Biochemist: The target is a bacterial chemotaxis protein: MSKDSKTLLVGIFDQLRVLRATVAELESVAEIEVDALRGRQTVDVDDSIHLSFMKLQDQIGEMEETLATIAEATGEIPKL

The starting binder is a nanobody, numbered sequentially along its chain: QVQLQESGGGLVQAGGSLRLSCAASGSILSIYSADWDRQAPGKQRELVATILSSGSTLYADSVKGRFTISRDNAKNTVYLQMNSLKPEDTAVYYCNAFIRGGDGRLREYWGQGTQVTVSS

Computed backbone of the complex, before any changes:
Amino acid sequence: MSKDSKTLLVGIFDQLRVLRATVAELESVAEIEVDALRGRQTVDVDDSIHLSFMKLQDQIGEMEETLATIAEATGEIPKL
Amino acid sequence: QVQLQESGGGLVQAGGSLRLSCAASGSILSIYSADWDRQAPGKQRELVATILSSGSTLYADSVKGRFTISRDNAKNTVYLQMNSLKPEDTAVYYCNAFIRGGDGRLREYWGQGTQVTVSS
């Protein structure tokens, strides 16, 4: 695989790490907003938000695993 | 409060080895994933090694075959074994991890960095 292709693969992993951090930050912000409204909100709303963010994190994890498999298959993994 | 602390850096001759540690402390359920990044003076920070939630690992081309990332979940610690060190590996090494805290939430943490200097 070319040097440019290796650079792109590493770059995509970096972008996925940034996405994971952004999703984690958004959950933190959403949690603060739910706390601010807790006199008007139910526990069901808070649980639904948390489950949605857990699903997003799992999907990012699946993308990372797929990309690692592509990198291994294309020879981006170094010789032992 | 969760904190990451790197250790194990220092001065080493070319061809030598160092083992970096990144210990997570505080209210922690688990380390989900972790990375080692490095930054040499005047250069952009670059991703060196990753260990994914599954335990799968990935390495930058410049360190493949020489560096090994690993994780000890019982100690909440991530390691970077660095062998066959070259002067080009001289940098501040940063630990990054996504950690599930005691509240069940996943968050990103960075350590303060540890200097690795490889002399020729």

Structural biologist: Every structure and outcome here comes from a computed prediction of the interface, with no experimental confirmation.

Biochemist: What happens with aspartate in place of Phe98 and lysine in place of Arg105, both in the binder's CDR3?

Structural biologist: Phe98 rests against target Arg17, Arg20 and Ala21, while Arg105 forms salt bridges with target Glu27 and Glu31 and hydrogen-bonds to His50. The design is predicted to bind far more weakly, with no reliable pose. Losing the aromatic packing may hurt, but the two effects cannot be separated.

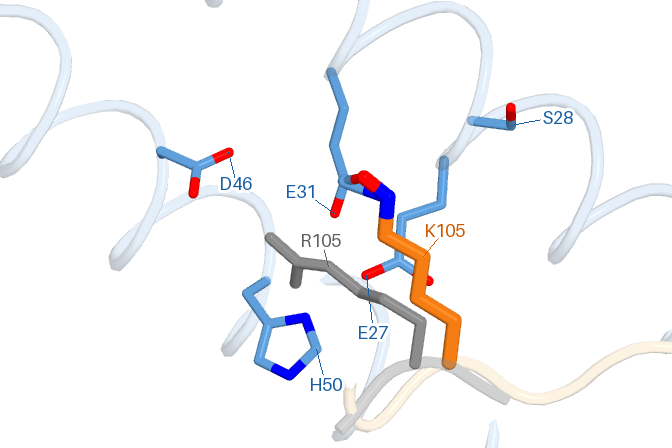
Lysine in place of Arg105 near target Glu27, Glu31 and His50, with the old side chain gray, the new one orange and target residues blue. Only one of the repeated predictions is pictured each time, with dashes for its possible hydrogen bonds; the text goes by what most predictions agree on, which may be fewer bonds.

Biochemist: What about tryptophan in place of both Leu52 and Phe98?

Structural biologist: Leu52, in CDR2, lies against target Glu64 and Glu65, and Phe98 covers the target's Arg17 and Arg20. Predicted binding is weaker, so the starting design stays. The pose is uncertain; perhaps one or both larger rings fit poorly.

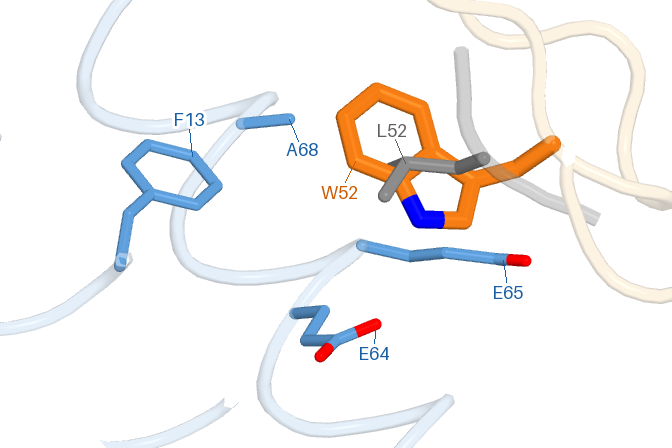
Tryptophan in place of Leu52, near target Phe13, Glu64 and Glu65.

Biochemist: And arginine in place of Ser33, with lysine in place of Arg105?

Structural biologist: Ser33, in CDR1, has no steady contact, while Arg105 pairs with target Glu27 and Glu31. This is predicted to bind more tightly and becomes the running best. Arg33 bridges to target Glu64, hydrogen-bonds to Phe13's backbone and packs against Phe13 and Arg17, despite the latter's like charge. Lys105 keeps only target Glu31, so Arg33 seems the likelier contributor, though it is not tested alone.

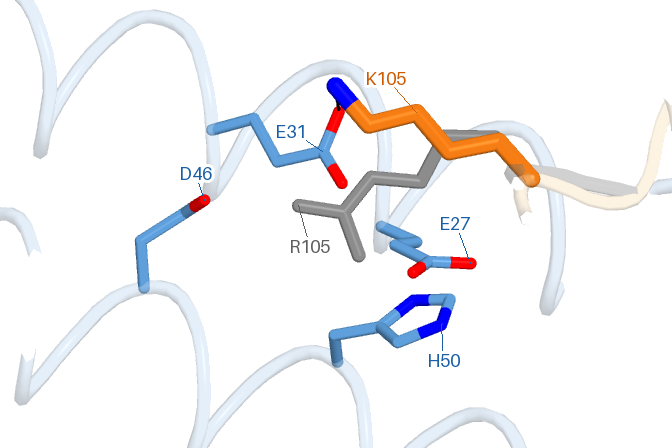
Lysine in place of Arg105, near target Glu27 and Glu31.

Biochemist: How about arginine in place of Ser54 and threonine in place of Leu106?

Structural biologist: Ser54, in CDR2, hydrogen-bonds to target Glu65, and Leu106, in CDR3, touches target Gln57. The prediction is tighter binding, and both carry forward. Arg54 stays against target Glu65 and adds a salt bridge to Glu62, while Thr106 keeps the Gln57 contact. Matching that acidic patch with a positive charge may help.

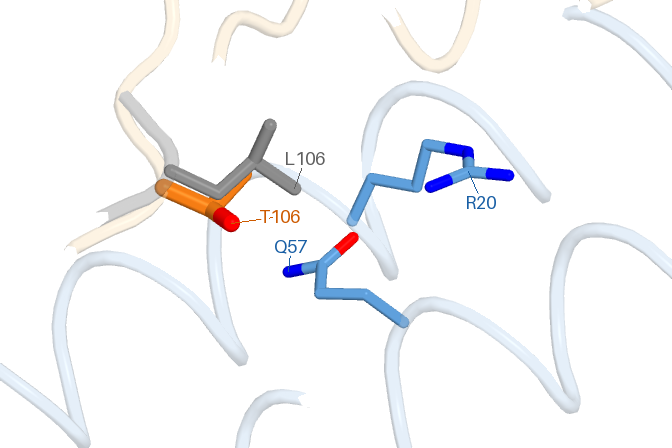
Threonine in place of Leu106, near target Arg20 and Gln57.

Biochemist: What does lysine in place of Leu52 do, with tyrosine in place of Gly104?

Structural biologist: Leu52 sits against target Glu64 and Glu65, and Gly104, in CDR3, grazes target Glu27. The design is predicted to bind much more weakly. No dependable pose explains why, but nearby acids evidently do not guarantee that a lysine helps.

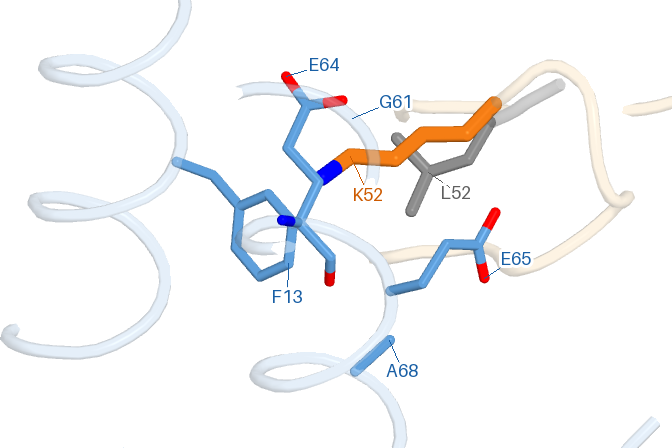
Lysine in place of Leu52, overlaid on the earlier pose near target Glu64 and Glu65.

Biochemist: Suppose we have glycine in place of Tyr32, tryptophan in place of Arg54, aspartate in place of Ser56 and lysine in place of Arg100?

Structural biologist: Tyr32 contacts target Arg20 and Gln57, Arg54 and Ser56 engage the target's Glu62 and Glu65 patch, and Arg100 touches target Met54. Modelled binding is far weaker, without a trustworthy pose. Removing a positive charge and adding a negative one beside those glutamates could be responsible.

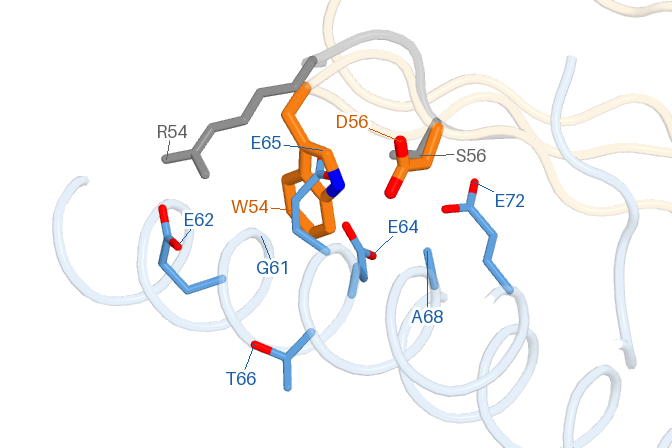
Tryptophan in place of Arg54 and aspartate in place of Ser56, overlaid on the earlier pose near target Glu62 and Glu65.

Biochemist: And serine in place of Tyr32, with leucine in place of Gly104?

Structural biologist: Tyr32, in CDR1, leans on target Arg20 and Gln57, while Gly104 hardly reaches target Glu27. This is predicted to bind more tightly and becomes the running best. Both new residues only brush the target, but binder Arg33 regains packing with target Phe13, and framework Leu47 meets target Asp14. The benefit may be indirect.

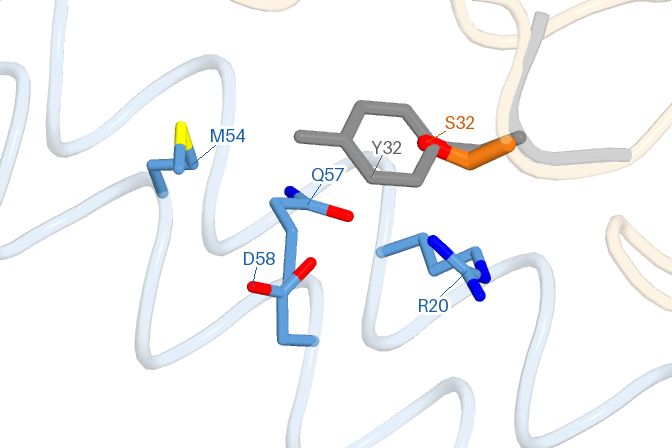
Serine in place of Tyr32, near target Arg20 and Gln57.

Biochemist: What about glutamate in place of Asp35 and glutamine in place of Arg107?

Structural biologist: Asp35, in CDR1, packs and pairs with target Arg17; Arg107, in CDR3, skims target Ala24. Predicted binding is far weaker. Glu35 keeps the salt bridge and Gln107 hydrogen-bonds to target Ser28, but framework Asp37 loses its own bridge to Arg17. The longer acid may disturb a closely fitted arrangement.

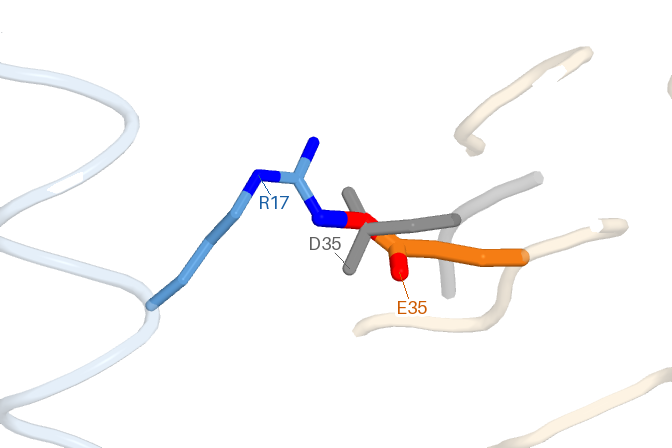
Glutamate in place of Asp35, beside target Arg17.

Biochemist: How does phenylalanine in place of Leu52 fare, with tryptophan in place of Asp103?

Structural biologist: Leu52 now touches target Phe13, Glu64 and Glu65, whereas Asp103, in CDR3, has no stable partner. The design is predicted to bind more weakly. Phe52 loses target Glu65, Trp103 only grazes target His50, and binder Arg33 and Leu47 lose some packing. The ring at 52 may unsettle that region.

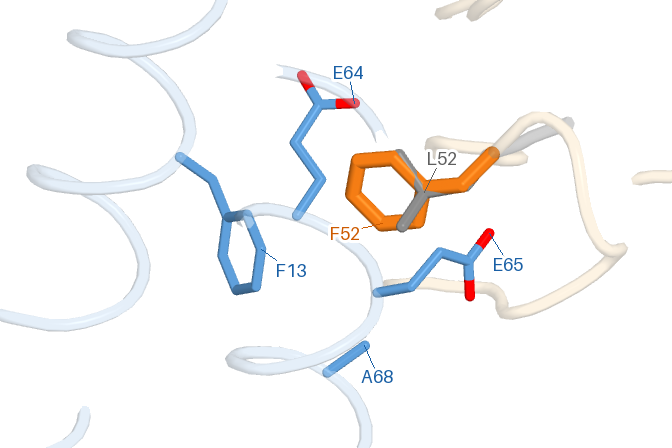
Phenylalanine in place of Leu52, near target Phe13, Glu64 and Glu65.

Biochemist: And serine in place of Arg54, with lysine in place of Ser56?

Structural biologist: Arg54 bridges to target Glu62, and both residues hydrogen-bond to target Glu65. Predicted binding is about the same, so the running best stands. Ser54 holds Glu65, while Lys56 pairs with it and lies along target Ala68, Thr69, Glu72 and Leu80. One salt bridge may simply compensate for another.

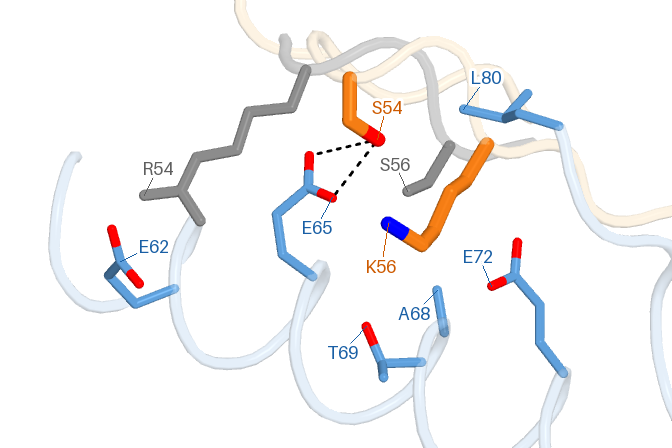
Serine in place of Arg54 and lysine in place of Ser56, near target Glu62, Glu65 and Glu72.

Biochemist: What of glutamine in place of Ser56, valine in place of Leu58, asparagine in place of Asp103 and histidine in place of Lys105?

Structural biologist: Ser56 bonds to target Glu65, Leu58 covers target Leu9, Val10 and Phe13, Asp103 is unengaged, and Lys105 pairs with target Glu31. Modelled binding is essentially unchanged, and none is kept. Gln56 hydrogen-bonds to target Thr69, Val58 retains Leu9 and Phe13, and His105 bonds to the target backbone. The new bonds may offset lost bridges to target Glu31 and Glu62.

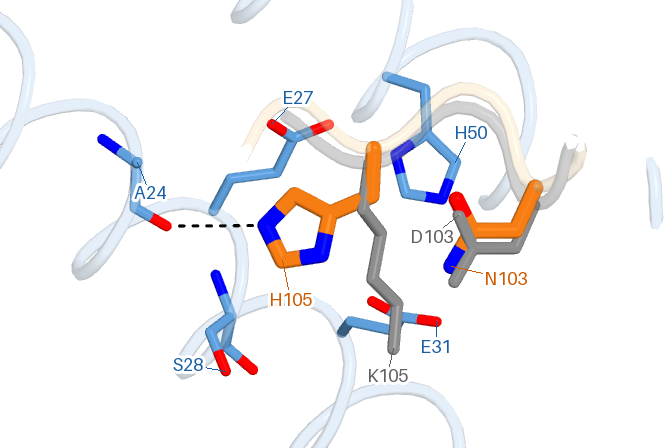
Histidine in place of Lys105 and asparagine in place of Asp103, near target Glu27, Ser28 and His50.

Biochemist: What happens with leucine in place of Phe98 and phenylalanine in place of Thr106?

Structural biologist: Phe98 spans target Arg17, Arg20 and Ala21, and Thr106 meets target Gln57. This is predicted to bind far more weakly, with no clear placement. Lost ring packing at 98 or crowding at 106 could explain it.

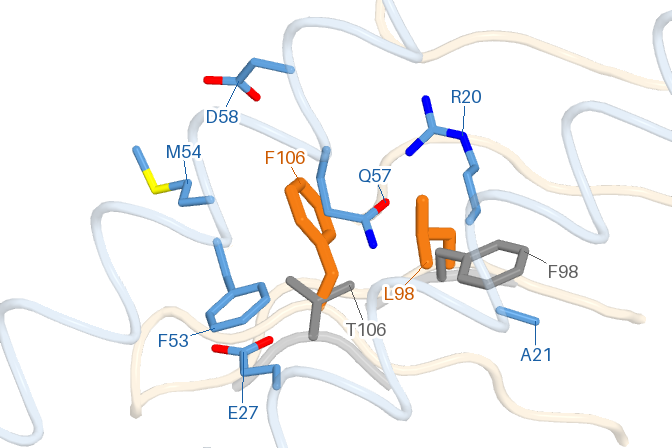
Leucine in place of Phe98 and phenylalanine in place of Thr106, overlaid on the earlier pose near target Arg20 and Gln57.

Biochemist: And leucine in place of Phe98 with histidine in place of Arg54?

Structural biologist: Phe98 has those same partners, and Arg54 engages target Glu62 and Glu65. Again, predicted binding is much weaker. Leu98 keeps only target Arg20, and His54 only target Glu65. Other designs lose the Glu62 bridge without a net cost, which suggests that the flat ring at 98 matters more.

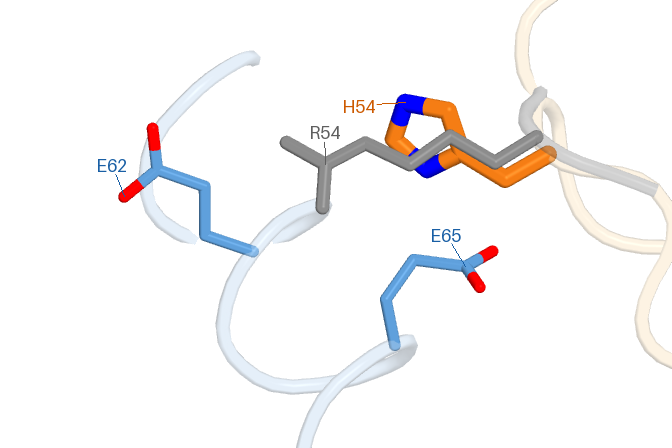
Histidine in place of Arg54, near target Glu62 and Glu65.

Biochemist: How about serine in place of Arg54, lysine in place of Ser56, leucine in place of Gly101 and serine in place of Asp103?

Structural biologist: Arg54 and Ser56 hold the target's Glu62 and Glu65 patch, while the two CDR3 residues lack steady contacts. The design is predicted to bind more tightly, and all four carry forward. Ser54 bonds to target Glu65, and Lys56 lies along target Ala68, Thr69 and Glu72. That pair alone makes no clear difference, so the CDR3 substitutions probably contribute. They scarcely touch the target but may reposition the loop, since binder Leu104 now reaches target Met54.

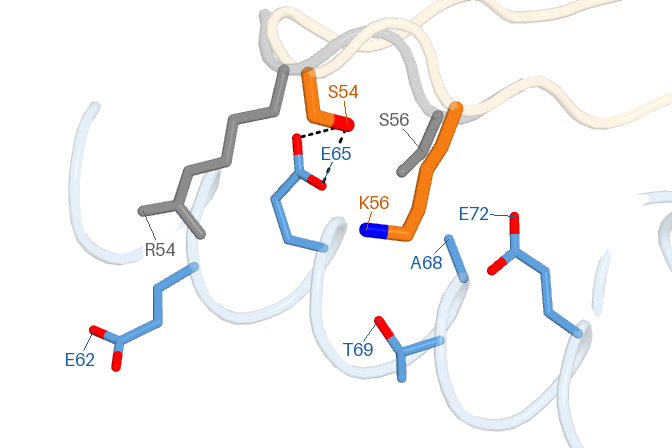
Serine in place of Arg54 and lysine in place of Ser56, near target Glu65, Thr69 and Glu72.

Biochemist: What about threonine in place of Asp35 and histidine in place of Leu52?

Structural biologist: Asp35 pairs with target Arg17, and Leu52 nestles against target Phe13, Glu64 and Glu65. Far weaker binding is predicted, with no reliable pose. Losing the charge, the aliphatic packing or both is a plausible cause.

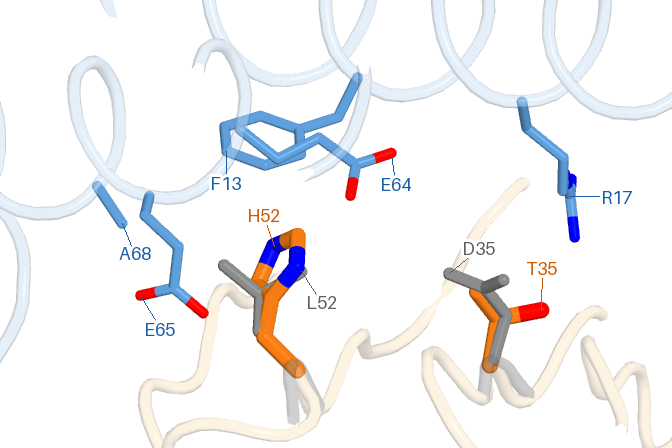
Threonine in place of Asp35 and histidine in place of Leu52, overlaid on the earlier pose near target Phe13, Arg17 and Glu64.

Biochemist: And glutamate in place of Asp35, with arginine in place of Ser54?

Structural biologist: Asp35 holds target Arg17, and Ser54 bonds to target Glu65. This is predicted to bind much more weakly, and its placement is uncertain. Earlier running bests carry Arg54, so suspicion falls on glutamate's extra length.

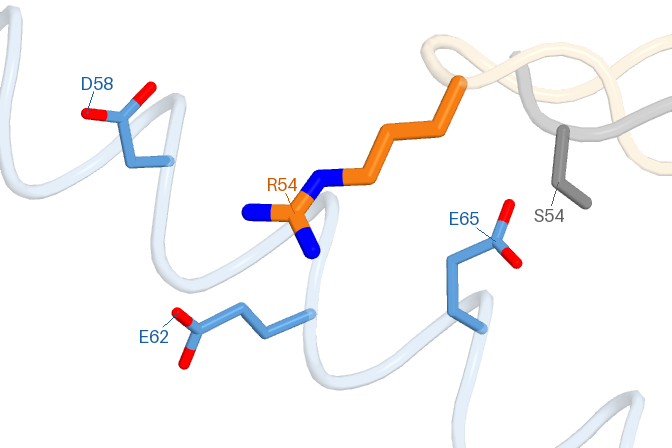
Arginine in place of Ser54, near target Glu62 and Glu65.

Biochemist: What does asparagine in place of Arg33 do, with arginine in place of Lys105?

Structural biologist: Arg33 contacts target Phe13, Arg17, Arg20 and Glu64, and Lys105 contacts target Glu27, Glu31 and His50. Computed binding is far weaker. Asn33 retains just a hydrogen bond to Glu64. Arg105 adds a bridge to target Asp46, so the loss of reach and charge at 33 probably dominates.

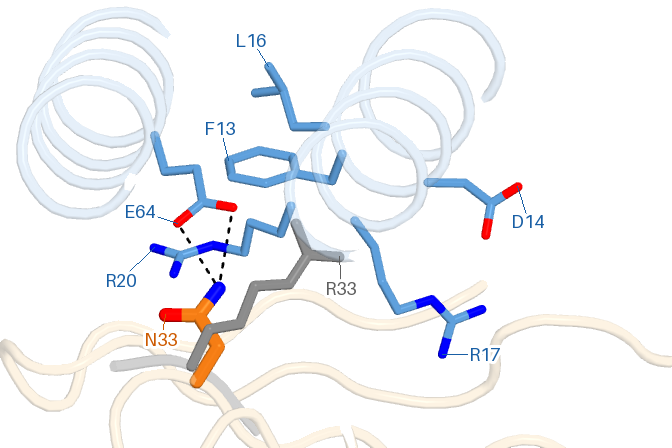
Asparagine in place of Arg33, near target Phe13, Arg17 and Glu64.

Biochemist: How about asparagine in place of Asp35 and tyrosine in place of Thr106?

Structural biologist: Asp35 bridges to target Arg17, while Thr106 touches target Gln57 and bonds through its backbone to target Glu27. The design is predicted to bind far more weakly, without a convincing pose. Asparagine keeps aspartate's size but lacks its charge, which may matter, though tyrosine's bulk could also interfere.

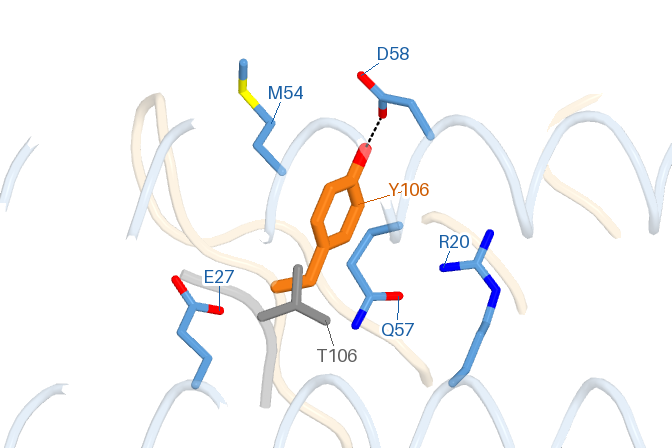
Tyrosine in place of Thr106, near target Glu27 and Gln57.

Biochemist: And glycine in place of Arg33, with arginine in place of Leu52?

Structural biologist: Both old residues touch target Phe13 and Glu64, among others. Predicted binding is weaker. Gly33 makes no steady contact, while Arg52 takes over the Glu64 bridge but sits near target Arg20's like charge. Relocating the arginine seems to compensate only partly.

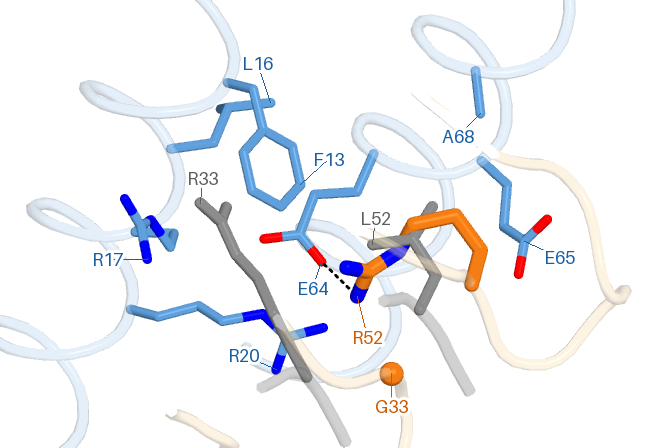
Glycine in place of Arg33 and arginine in place of Leu52, near target Phe13, Arg20 and Glu64.

Biochemist: Which design is best overall?

Structural biologist: It differs from the start by Ser32, Arg33, Lys56, Leu101, Ser103, Leu104, Lys105 and Thr106. It has a confidently modelled interface and is predicted to bind far more tightly than the starting design: QVQLQESGGGLVQAGGSLRLSCAASGSILSISRADWDRQAPGKQRELVATILSSGKTLYADSVKGRFTISRDNAKNTVYLQMNSLKPEDTAVYYCNAFIRLGSLKTREYWGQGTQVTVSS

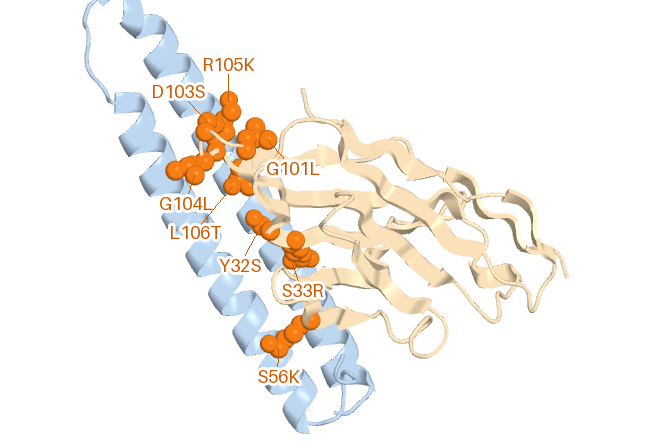
The whole final complex, with the target pale blue, the binder pale orange and side chains that differ from the start as orange spheres.

Biochemist: So what does this target want from a binder?

Structural biologist: The predictions favor a close fit around target Phe13, Arg17 and Glu64. Short acids at binder positions 35 and 37 pair with Arg17, a phenyl ring at 98 covers target Arg17 and Arg20, arginine at 33 reaches Glu64, and leucines at 52 and 58 pack against Phe13.

The edges look more tolerant. Serine or arginine at binder position 54 suits target Glu65, lysine at 56 lies along the same helix, and lysine at 105 complements target Glu31.

Because the substitutions come in groups, individual roles remain inferences. Still, the predictions disfavor designs that lengthen or neutralize the binder's Asp35, shorten Arg33, replace Phe98, put a ring or a positive charge at 52, or place a bulky aromatic at 106.